The target is a bacterial HPr family phosphocarrier protein.

Target sequence: MSKIEKDIVVMNKKGLHARPAVLFVQMADKFDVAVTIAKGEEQINGKSIMALLMLGAQYKTPLRVTIDGEDAQRAADAIEEFFAKQEEDLTP

Starting nanobody (VHH) binder, numbered sequentially along the chain: EVKLVESGGGLVQPGGSLRLSCAASGSISGINMRGWYRQTPGKQRDLVADITNGGKIEYGDSVKGRFTISRDNTKNTVYLQMNSLKPEDTAVYYCYGLVNKPLAYWGQGTQVTVSS

Backbone model:
């Protein structure tokens, strides 16, 4: 079991809206981990599309991502890659 | 590992000025020094000033016209000139940089207190 935390800033200029949220959950579901995303004191389940949409993370929003589980390092690498891309570079 | 070190904070009277600086140390190439957020207890970090790789600058609404950000990429250093300081500017100021977007590295913060 391992737990990984990553500090990120949303660099997708359109923010974490419907399409990136769906793609994020589809990616995260591939790993046997718990994913928590925090915006300030607000924490949400990173595998919930509704929770991601309600979080409302706009461009330049600081986030902390916590990944907990057996597959934590692989999930962390995928999550980092996801947040490194602009909207037009996101693929399923 | 990249280490960010803020300096220049302190106590100042209303109407005064402070200049913050933040330097990245360590040997890591690829850090992009970006700018500053600030935080009061119990609140989120608020954007104060940001400067992109291309030099585009954004300020938080409450500091426009009073604060000026600048950056020296040859020294991996970002600066914040704070003029006409108000009690509402009292906060811990954090600098940040990005490595391989979107990974953020934060300084430990420097306290700015504006009070008589």
């Amino acid at each position: 079991m391992s737990k990984i935390e990553k500090d990120i800033v949303v660099m997708n200029k359109k923010g974490l809206h419907a399409r990136p949220a769906v793609l994020f959950v589809q990616m995260a579901d591939k790993f046997d981990v718990a994913v928590t995303i925090a915006k300030g004191e607000e924490q949400i389940n990173g595998k919930s599309i509704m929770a991601l949409l309600m979080l409302g993370a706009q461009y330049k929003t600081p986030l902390r991502v916590t990944i907990d589980g057996e597959d934590a390092q692989r999930a962390a690498d995928a999550i980092e890659e996801f947040f490194a891309k602009q909207e037009e570079d996101l693929t399923p | 590992e990249v280490k960010l070190v803020e300096s220049g904070g302190g106590l100042v009277q209303p109407g005064g000025s402070l200049r913050l600086s933040c330097a990245a140390s360590g040997s890591i190439s690829g850090i992009n020094m970006r700018g500053w957020y600030r935080q009061t207890p119990g609140k989120q970090r608020d954007l104060v000033a940001d400067i992109t790789n291309g030099g585009k600058i954004e300020y938080g609404d409450s500091v426009k016209g009073r604060f000026t950000i600048s950056r020296d990429n040859t020294k991996n250093t970002v600066y914040l000139q704070m003029n006409s300081l108000k009690p509402e500017d009292t906060a811990v100021y954090y600098c940040y940089g990005l490595v391989n977007k979107p990974l953020a590295y934060w300084g430990q913060g420097t306290q700015v207190t504006v009070s008589s």

Every structure here is computed, and every reported effect rests on a prediction of the interface, not a measurement.

## Candidate 1

R34L/D50F/K101R/A104S touches all three binding loops, CDR1, CDR2 and CDR3. The starting design has no reliable placement on the target, so the old residues have no known partners. Adding these changes should make binding weaker. The variant cannot be placed either, and is dropped.

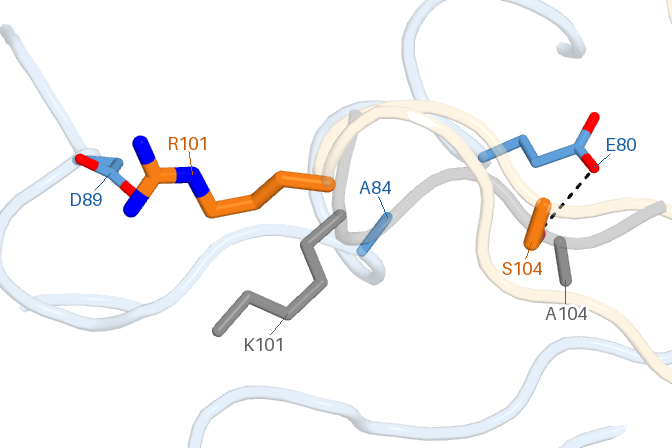
A104S and K101R near target Glu80, Ala84 and Asp89, with the old binder overlaid on the new pose; old side chains are gray, new ones orange and target residues blue. The close-ups each come from a single predicted structure, whose polar contacts are dashed; the text follows the consensus of the predictions, so the two can differ.

## Candidate 2

R34H/D50N replaces charged residues in CDR1 and CDR2, neither with an established contact, by largely neutral polar ones. This variant is predicted to bind worse than the start. Its position remains uncertain, leaving no contacts to explain why.

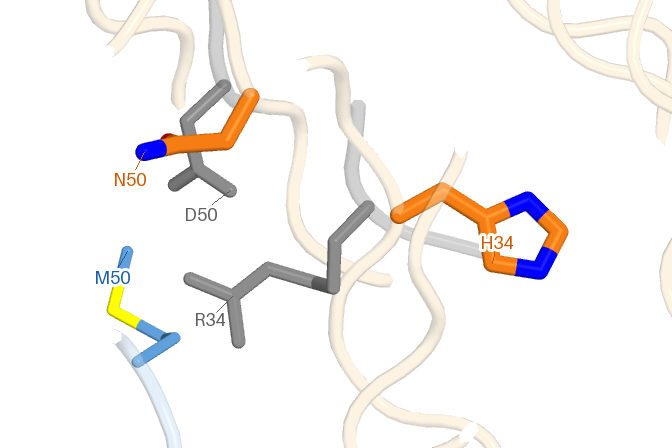
D50N and R34H with target Met50, the old binder overlaid on the new pose.

## Candidate 3

D50Q/P102I/L103K removes a CDR2 acid and, in CDR3, trades a rigid proline for isoleucine and a leucine for lysine. The old partners are again unknown. The predicted consequence for complex formation is a loss. No dependable binding mode emerges, and the start stays.

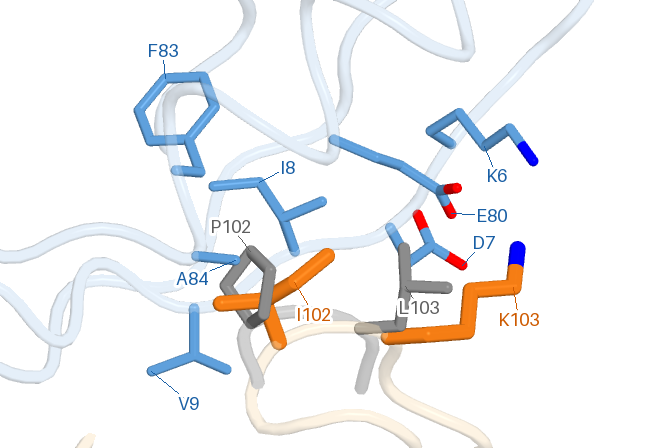
P102I and L103K beside target residues 6–9, Glu80, Phe83 and Ala84.

## Candidate 4

K101V/P102Q/A104K effectively moves a positive charge along the still unplaced CDR3 and removes its proline. The computed verdict is that binding worsens. The loop may be more flexible, but without a trustworthy complex that is only a guess.

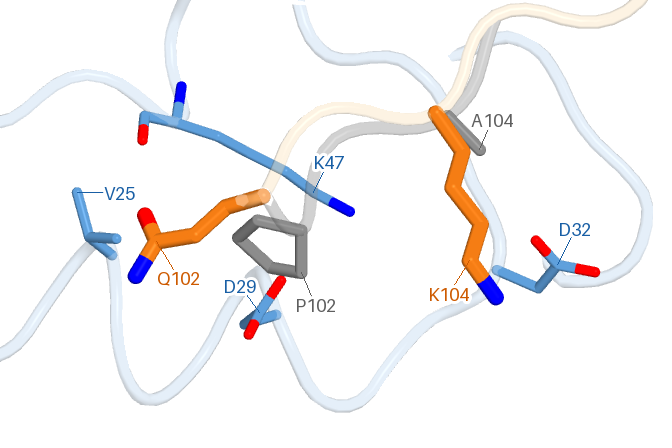
P102Q and A104K with target Val25, Asp29, Asp32 and Lys47, the old binder overlaid on the new pose.

## Candidate 5

L98F/N100D puts an aromatic ring and an acid into CDR3, at positions with no known partners. Here, predicted binding suffers. The variant also fails to settle on the target, so neither change can be singled out.

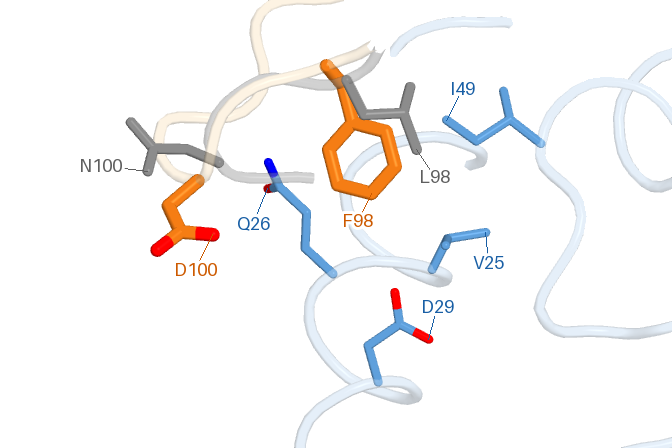
L98F and N100D with target Val25, Gln26, Asp29 and Ile49, the old binder overlaid on the new pose.

## Candidate 6

L98I/L103A reshapes one CDR3 leucine and trims another, neither with a defined contact. Making these changes should weaken binding. The docking stays unresolved and offers no explanation, and the start remains the best design so far.

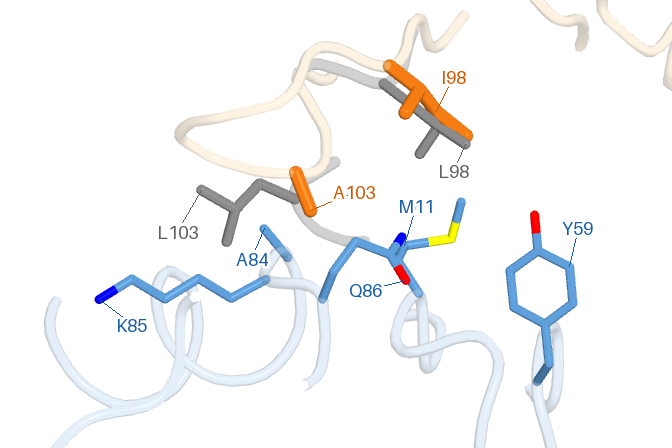
L103A and L98I near target Met11, Tyr59 and residues 84–86, the old binder overlaid on the new pose.

## Candidate 7

Y96M/K101R swaps a tyrosine at the base of CDR3 for flexible methionine, and a lysine for arginine. Neither old residue has an assigned partner. This variant is predicted to bind better, and becomes the best design so far.

A defined complex now appears, with binder Met96 against target Val9 and binder Arg101 against target Met11. Methionine and the arginine's hydrocarbon stem plausibly suit these nonpolar neighbours. K101R also featured in candidate 1, so it does not guarantee a gain.

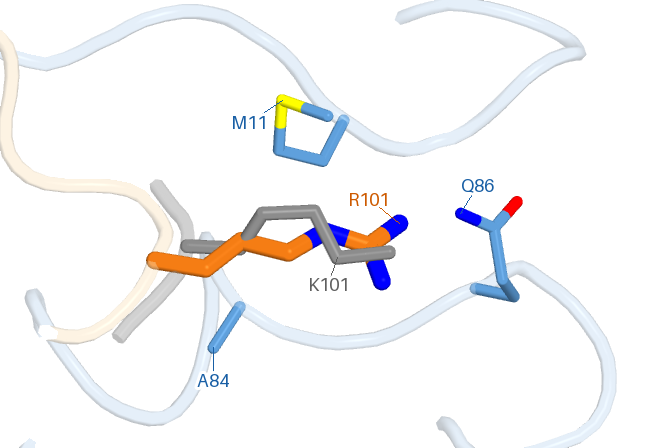
K101R near target Met11, Ala84 and Gln86.

## Candidate 8

D50Y/L103M/A104S alters three contacting residues. Binder Asp50 forms a salt bridge with target Lys60, Leu103 rests on target Glu80, and Ala104 makes a backbone-to-backbone hydrogen bond with target Asp7. The expected consequence is a large loss of binding.

The defined complex disappears. Serine can keep a backbone bond, whereas tyrosine cannot supply the negative charge, making position 50 a reasonable but unproven suspect.

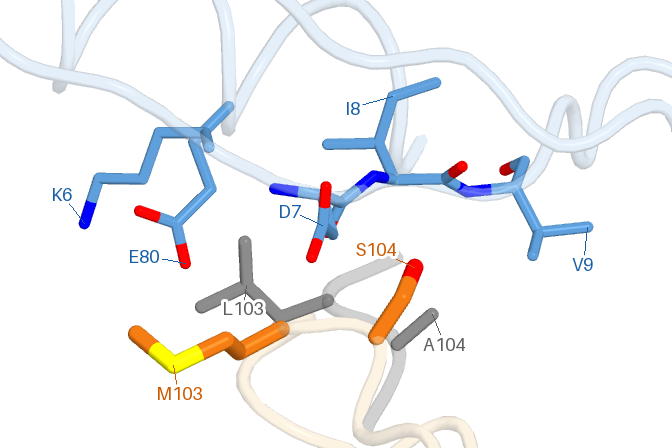
L103M and A104S near target residues 6–9 and Glu80, the variant overlaid on the earlier pose.

## Candidate 9

P102V/L103K/A104Y rewrites a stretch of CDR3. Binder Pro102 nestles among target Ile8, Glu80, Phe83 and Ala84 and shares a backbone hydrogen bond with Val9; Leu103 and Ala104 meet target Glu80 and Asp7 as before. The predicted verdict is weaker binding.

The binder shifts. Its Tyr104 takes over much of the proline's site, and Val102 moves to target Glu81. Binder Lys103 pairs with target Glu80 but lies near the like-charged Lys6. In the framework, Tyr37 loses its hydrogen bond to the target's Lys60 backbone and Trp106 leaves target Pro62. The new contacts apparently do not repay the disrupted arrangement.

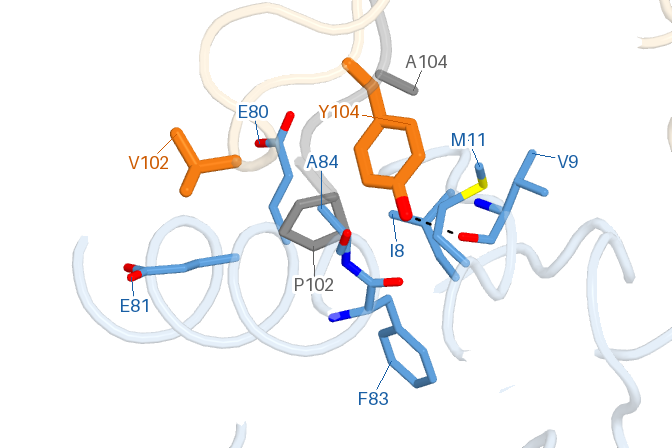
A104Y and P102V with target Ile8, Val9, Met11, Glu80, Glu81, Phe83 and Ala84, the old binder overlaid on the new pose.

## Candidate 10

R34M/D50Y/L103K replaces binder Arg34, which sits close to the similarly positive target Lys60, along with Asp50, that lysine's salt-bridge partner, and Leu103, which touches target Glu80. With these changes, predicted binding suffers badly.

The binder can no longer be placed reliably. Any relief from removing the arginine is presumably outweighed by losing the acid or introducing Lys103.

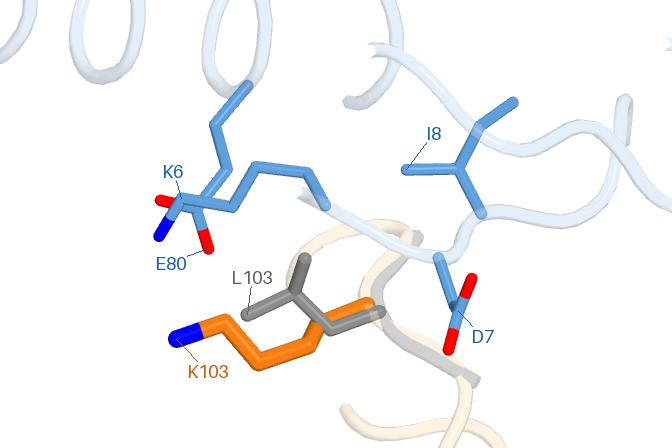
L103K near target Lys6, Asp7, Ile8 and Glu80.

## Candidate 11

E58L/L103F replaces Glu58 in CDR2, another salt-bridge partner of target Lys60, and enlarges the CDR3 residue lying against target Glu80. Adding this pair should make binding much weaker.

No convincing complex remains. Leucine cannot balance the lysine's charge, though the bulkier Phe103 may also contribute. Candidate 7 is still the best design so far.

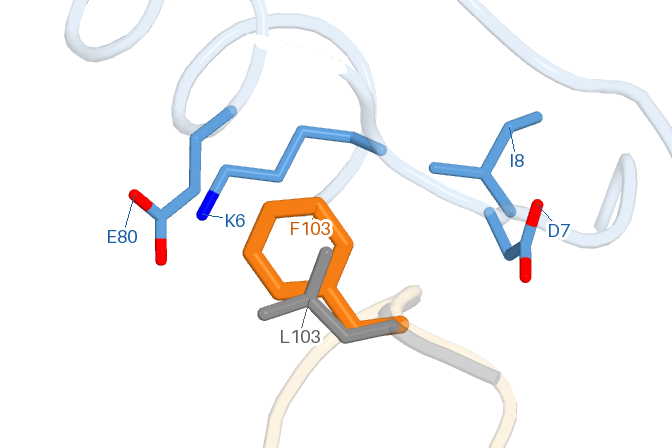
L103F near target Lys6, Asp7, Ile8 and Glu80.

## Candidate 12

N32Q/E58D/P102H lengthens a CDR1 residue with no lasting contact, shortens an acid paired with target Lys60, and replaces the proline lodged among target Ile8, Glu80, Phe83 and Ala84. The variant is predicted to bind far better, and all three changes are carried forward.

Binder Gln32 stays clear of the target, Asp58 keeps the salt bridge, and His102 retains the proline's neighbours and its backbone bond to target Val9. Binder Leu98 gains contact with Val9, and Arg34 no longer crowds target Lys60, while Arg101 and Leu103 release target Met11 and Glu80. Better seating with less repulsion may explain the gain, but no change is isolated.

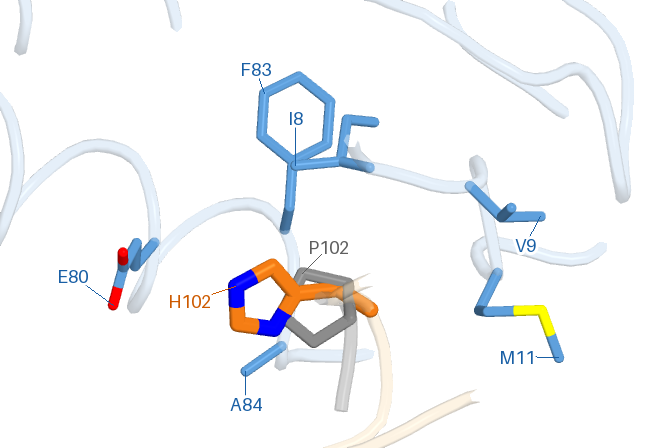
P102H among target Ile8, Val9, Met11, Glu80, Phe83 and Ala84.

## Candidate 13

D58Y/M96W/R101K alters binder Asp58, paired with target Lys60; Met96, against target Val9; and Arg101, which lies on target Ala84 and hydrogen-bonds to its backbone. The computed consequence for binding is a large loss.

The placement becomes uncertain. Losing the acid echoes candidate 11, but tryptophan's bulk or lysine's more limited hydrogen bonding could also matter.

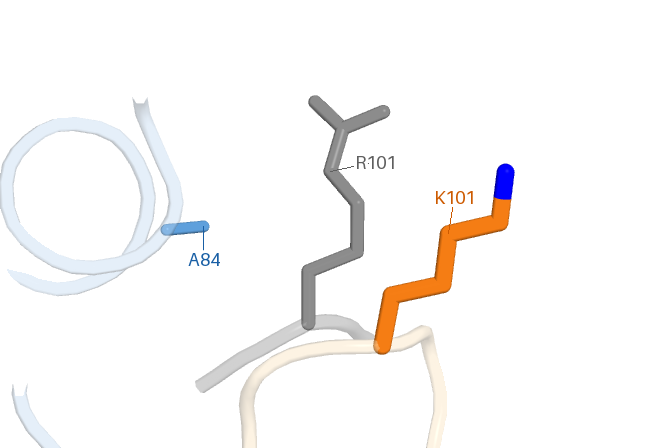
R101K beside target Ala84.

## Candidate 14

D50Q/R101W/H102I/A104T changes a binder acid paired with target Lys60, the arginine on target Ala84, and His102 and Ala104, whose backbones bond to target Val9 and Asp7. The predicted verdict is much weaker binding.

The complex loses its definition. Glutamine lacks the charge, and isoleucine and threonine, which branch close to the backbone, may fit poorly against the target strand.

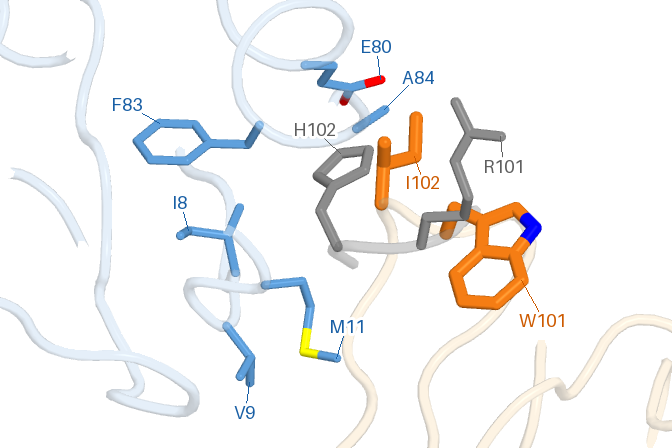
H102I and R101W with target Ile8, Val9, Met11, Glu80, Phe83 and Ala84, the variant overlaid on the earlier pose.

## Candidate 15

M33D/L98I/L103N/A104H changes two marginal binder residues: Met33 grazes target Met11 and Lys60, and Leu103 brushes Lys6 and Asp7. More closely engaged are Leu98, on target Val9 and Met11, and Ala104, against Asp7 and Ile8. Here, modelled binding suffers severely.

No reliable arrangement survives. Histidine may be too large for the alanine's place, and isoleucine may cover the nonpolar patch less well.

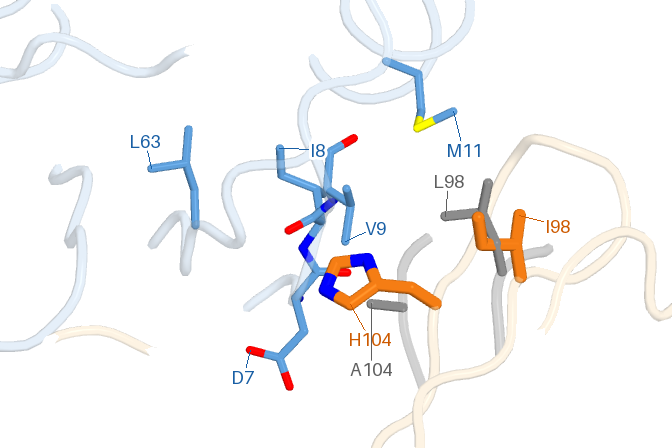
A104H and L98I with target residues 7–9, Met11 and Leu63, the variant overlaid on the earlier pose.

## Candidate 16

D50F/R101Q/L103F/A104G replaces binder Asp50, paired with target Lys60; Arg101, on target Ala84; the lightly engaged Leu103; and Ala104, against target Asp7 and Ile8. These changes should make binding much weaker.

The binder again lacks a settled position. Lost charges and a more flexible glycine backbone are plausible causes. Candidate 12 remains the best design so far.

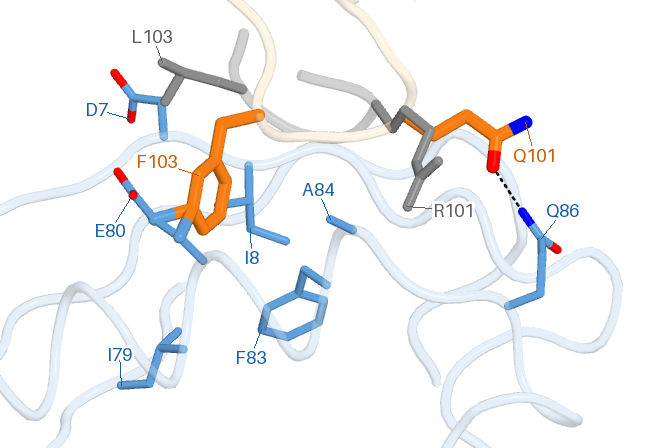
L103F and R101Q near target Asp7, Ile8, Ile79, Glu80, Phe83, Ala84 and Gln86.

## Candidate 17

I28T/G30I/V99T/N100K changes two CDR1 and two CDR3 residues. Only binder Asn100 reaches the target, skimming Ala84. This variant is predicted to bind far better, and becomes the best design so far.

None of the new side chains holds a persistent contact. Instead, binder Arg101 exchanges its hydrogen bond to the target's Ala84 backbone for salt bridges with Glu80 and Glu81, and binder His102 moves from target Ile8 and Glu80 toward Met11. The effect is probably indirect, through loop shape, and cannot be assigned to one change.

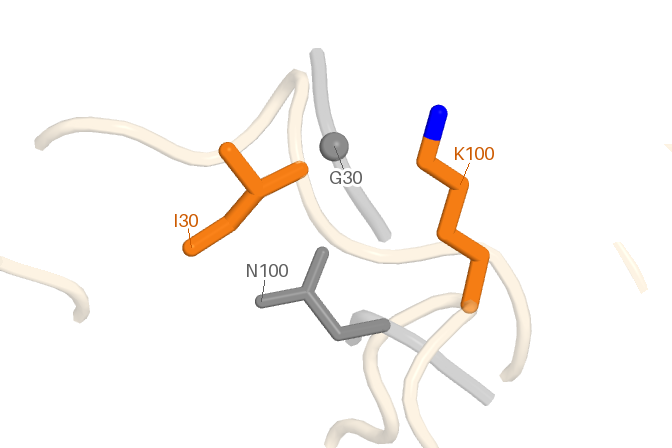
N100K and G30I, with no target residue close enough to be drawn.

## Candidate 18

I30A/M33K/R34A/M96Y alters binder Met33, which only brushes target Met11, and three residues now without lasting contacts, including Met96, which reverts to tyrosine. The predicted consequence is a loss of binding.

Binder Lys33 lies near target Lys60, while the other new residues stay disengaged. Repulsion between the lysines is a likely contributor, though indirect effects remain possible.

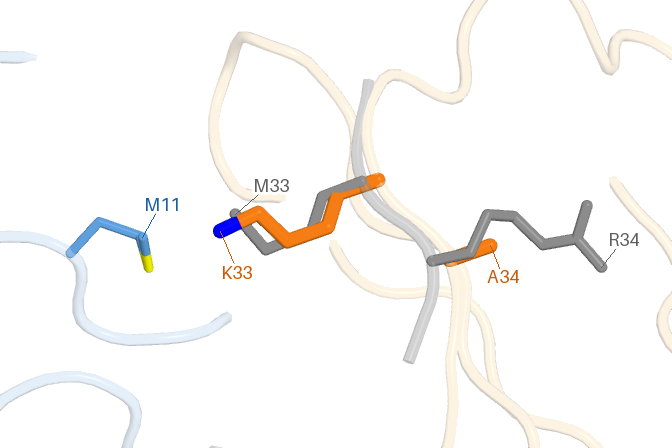
M33K and R34A with target Met11.

## Candidate 19

D50Y/R101D replaces binder Asp50, paired with target Lys60, and Arg101, paired with target Glu80 and Glu81. The computed verdict is much weaker binding.

Binder Tyr50 still touches Lys60 and hydrogen-bonds to it, but offers no opposite charge. Binder Asp101 keeps contact with target Ala84 while bringing a negative charge close to Glu80. Contact alone seems unable to replace complementary charge.

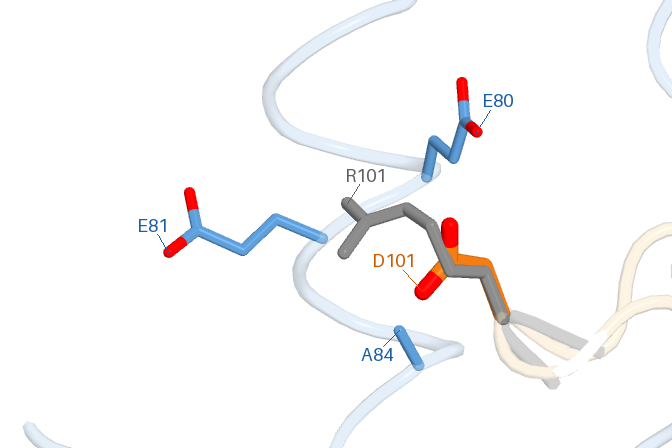
R101D beside target Glu80, Glu81 and Ala84.

## What the target wants

Candidate 17 is the best design overall, with a confidently modelled interface and far better predicted binding than the start. It carries I28T/G30I/N32Q/E58D/Y96M/V99T/N100K/K101R/P102H.

Final sequence: EVKLVESGGGLVQPGGSLRLSCAASGSTSIIQMRGWYRQTPGKQRDLVADITNGGKIDYGDSVKGRFTISRDNTKNTVYLQMNSLKPEDTAVYYCMGLTKRHLAYWGQGTQVTVSS

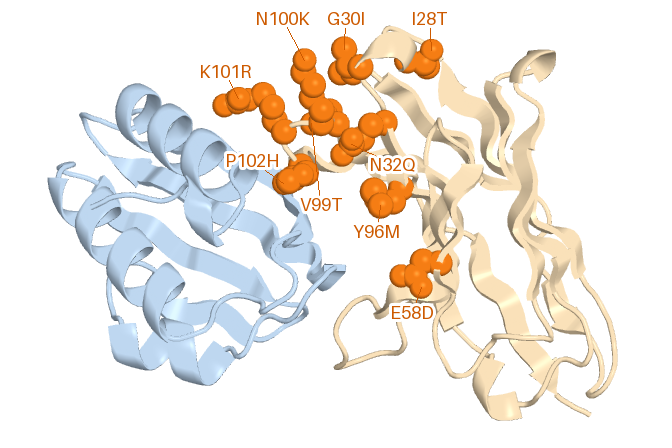
The final complex, with the target pale blue, the binder pale orange and side chains that differ from the start as orange spheres.

The predictions favor matching charges at two sites: acids at binder positions 50 and 58 for target Lys60, and arginine at 101 for the target's helical Glu80 and Glu81.

They also favor CDR3 lying along the target's strand, with backbone hydrogen bonds from His102 to Val9 and from Ala104 to Asp7. Histidine at 102 also reaches target Met11, Phe83 and Ala84, while small alanine suits 104. Leucines at 98 and 103 cover target Val9 and Met11, and Glu80, respectively. From the binder's framework, Tyr37 meets target Lys60 and Pro62, Gln44 meets Lys39, and Trp106 rests on Asp7 and Pro62.

The predictions argue against removing either CDR2 acid, placing positive charge near target Lys60, putting an acid at binder position 101, or replacing Leu98, Leu103 or Ala104 with the alternatives tried. Because every candidate combines changes, these preferences are inferences, and noncontacting loop residues may matter too, by positioning those that do touch.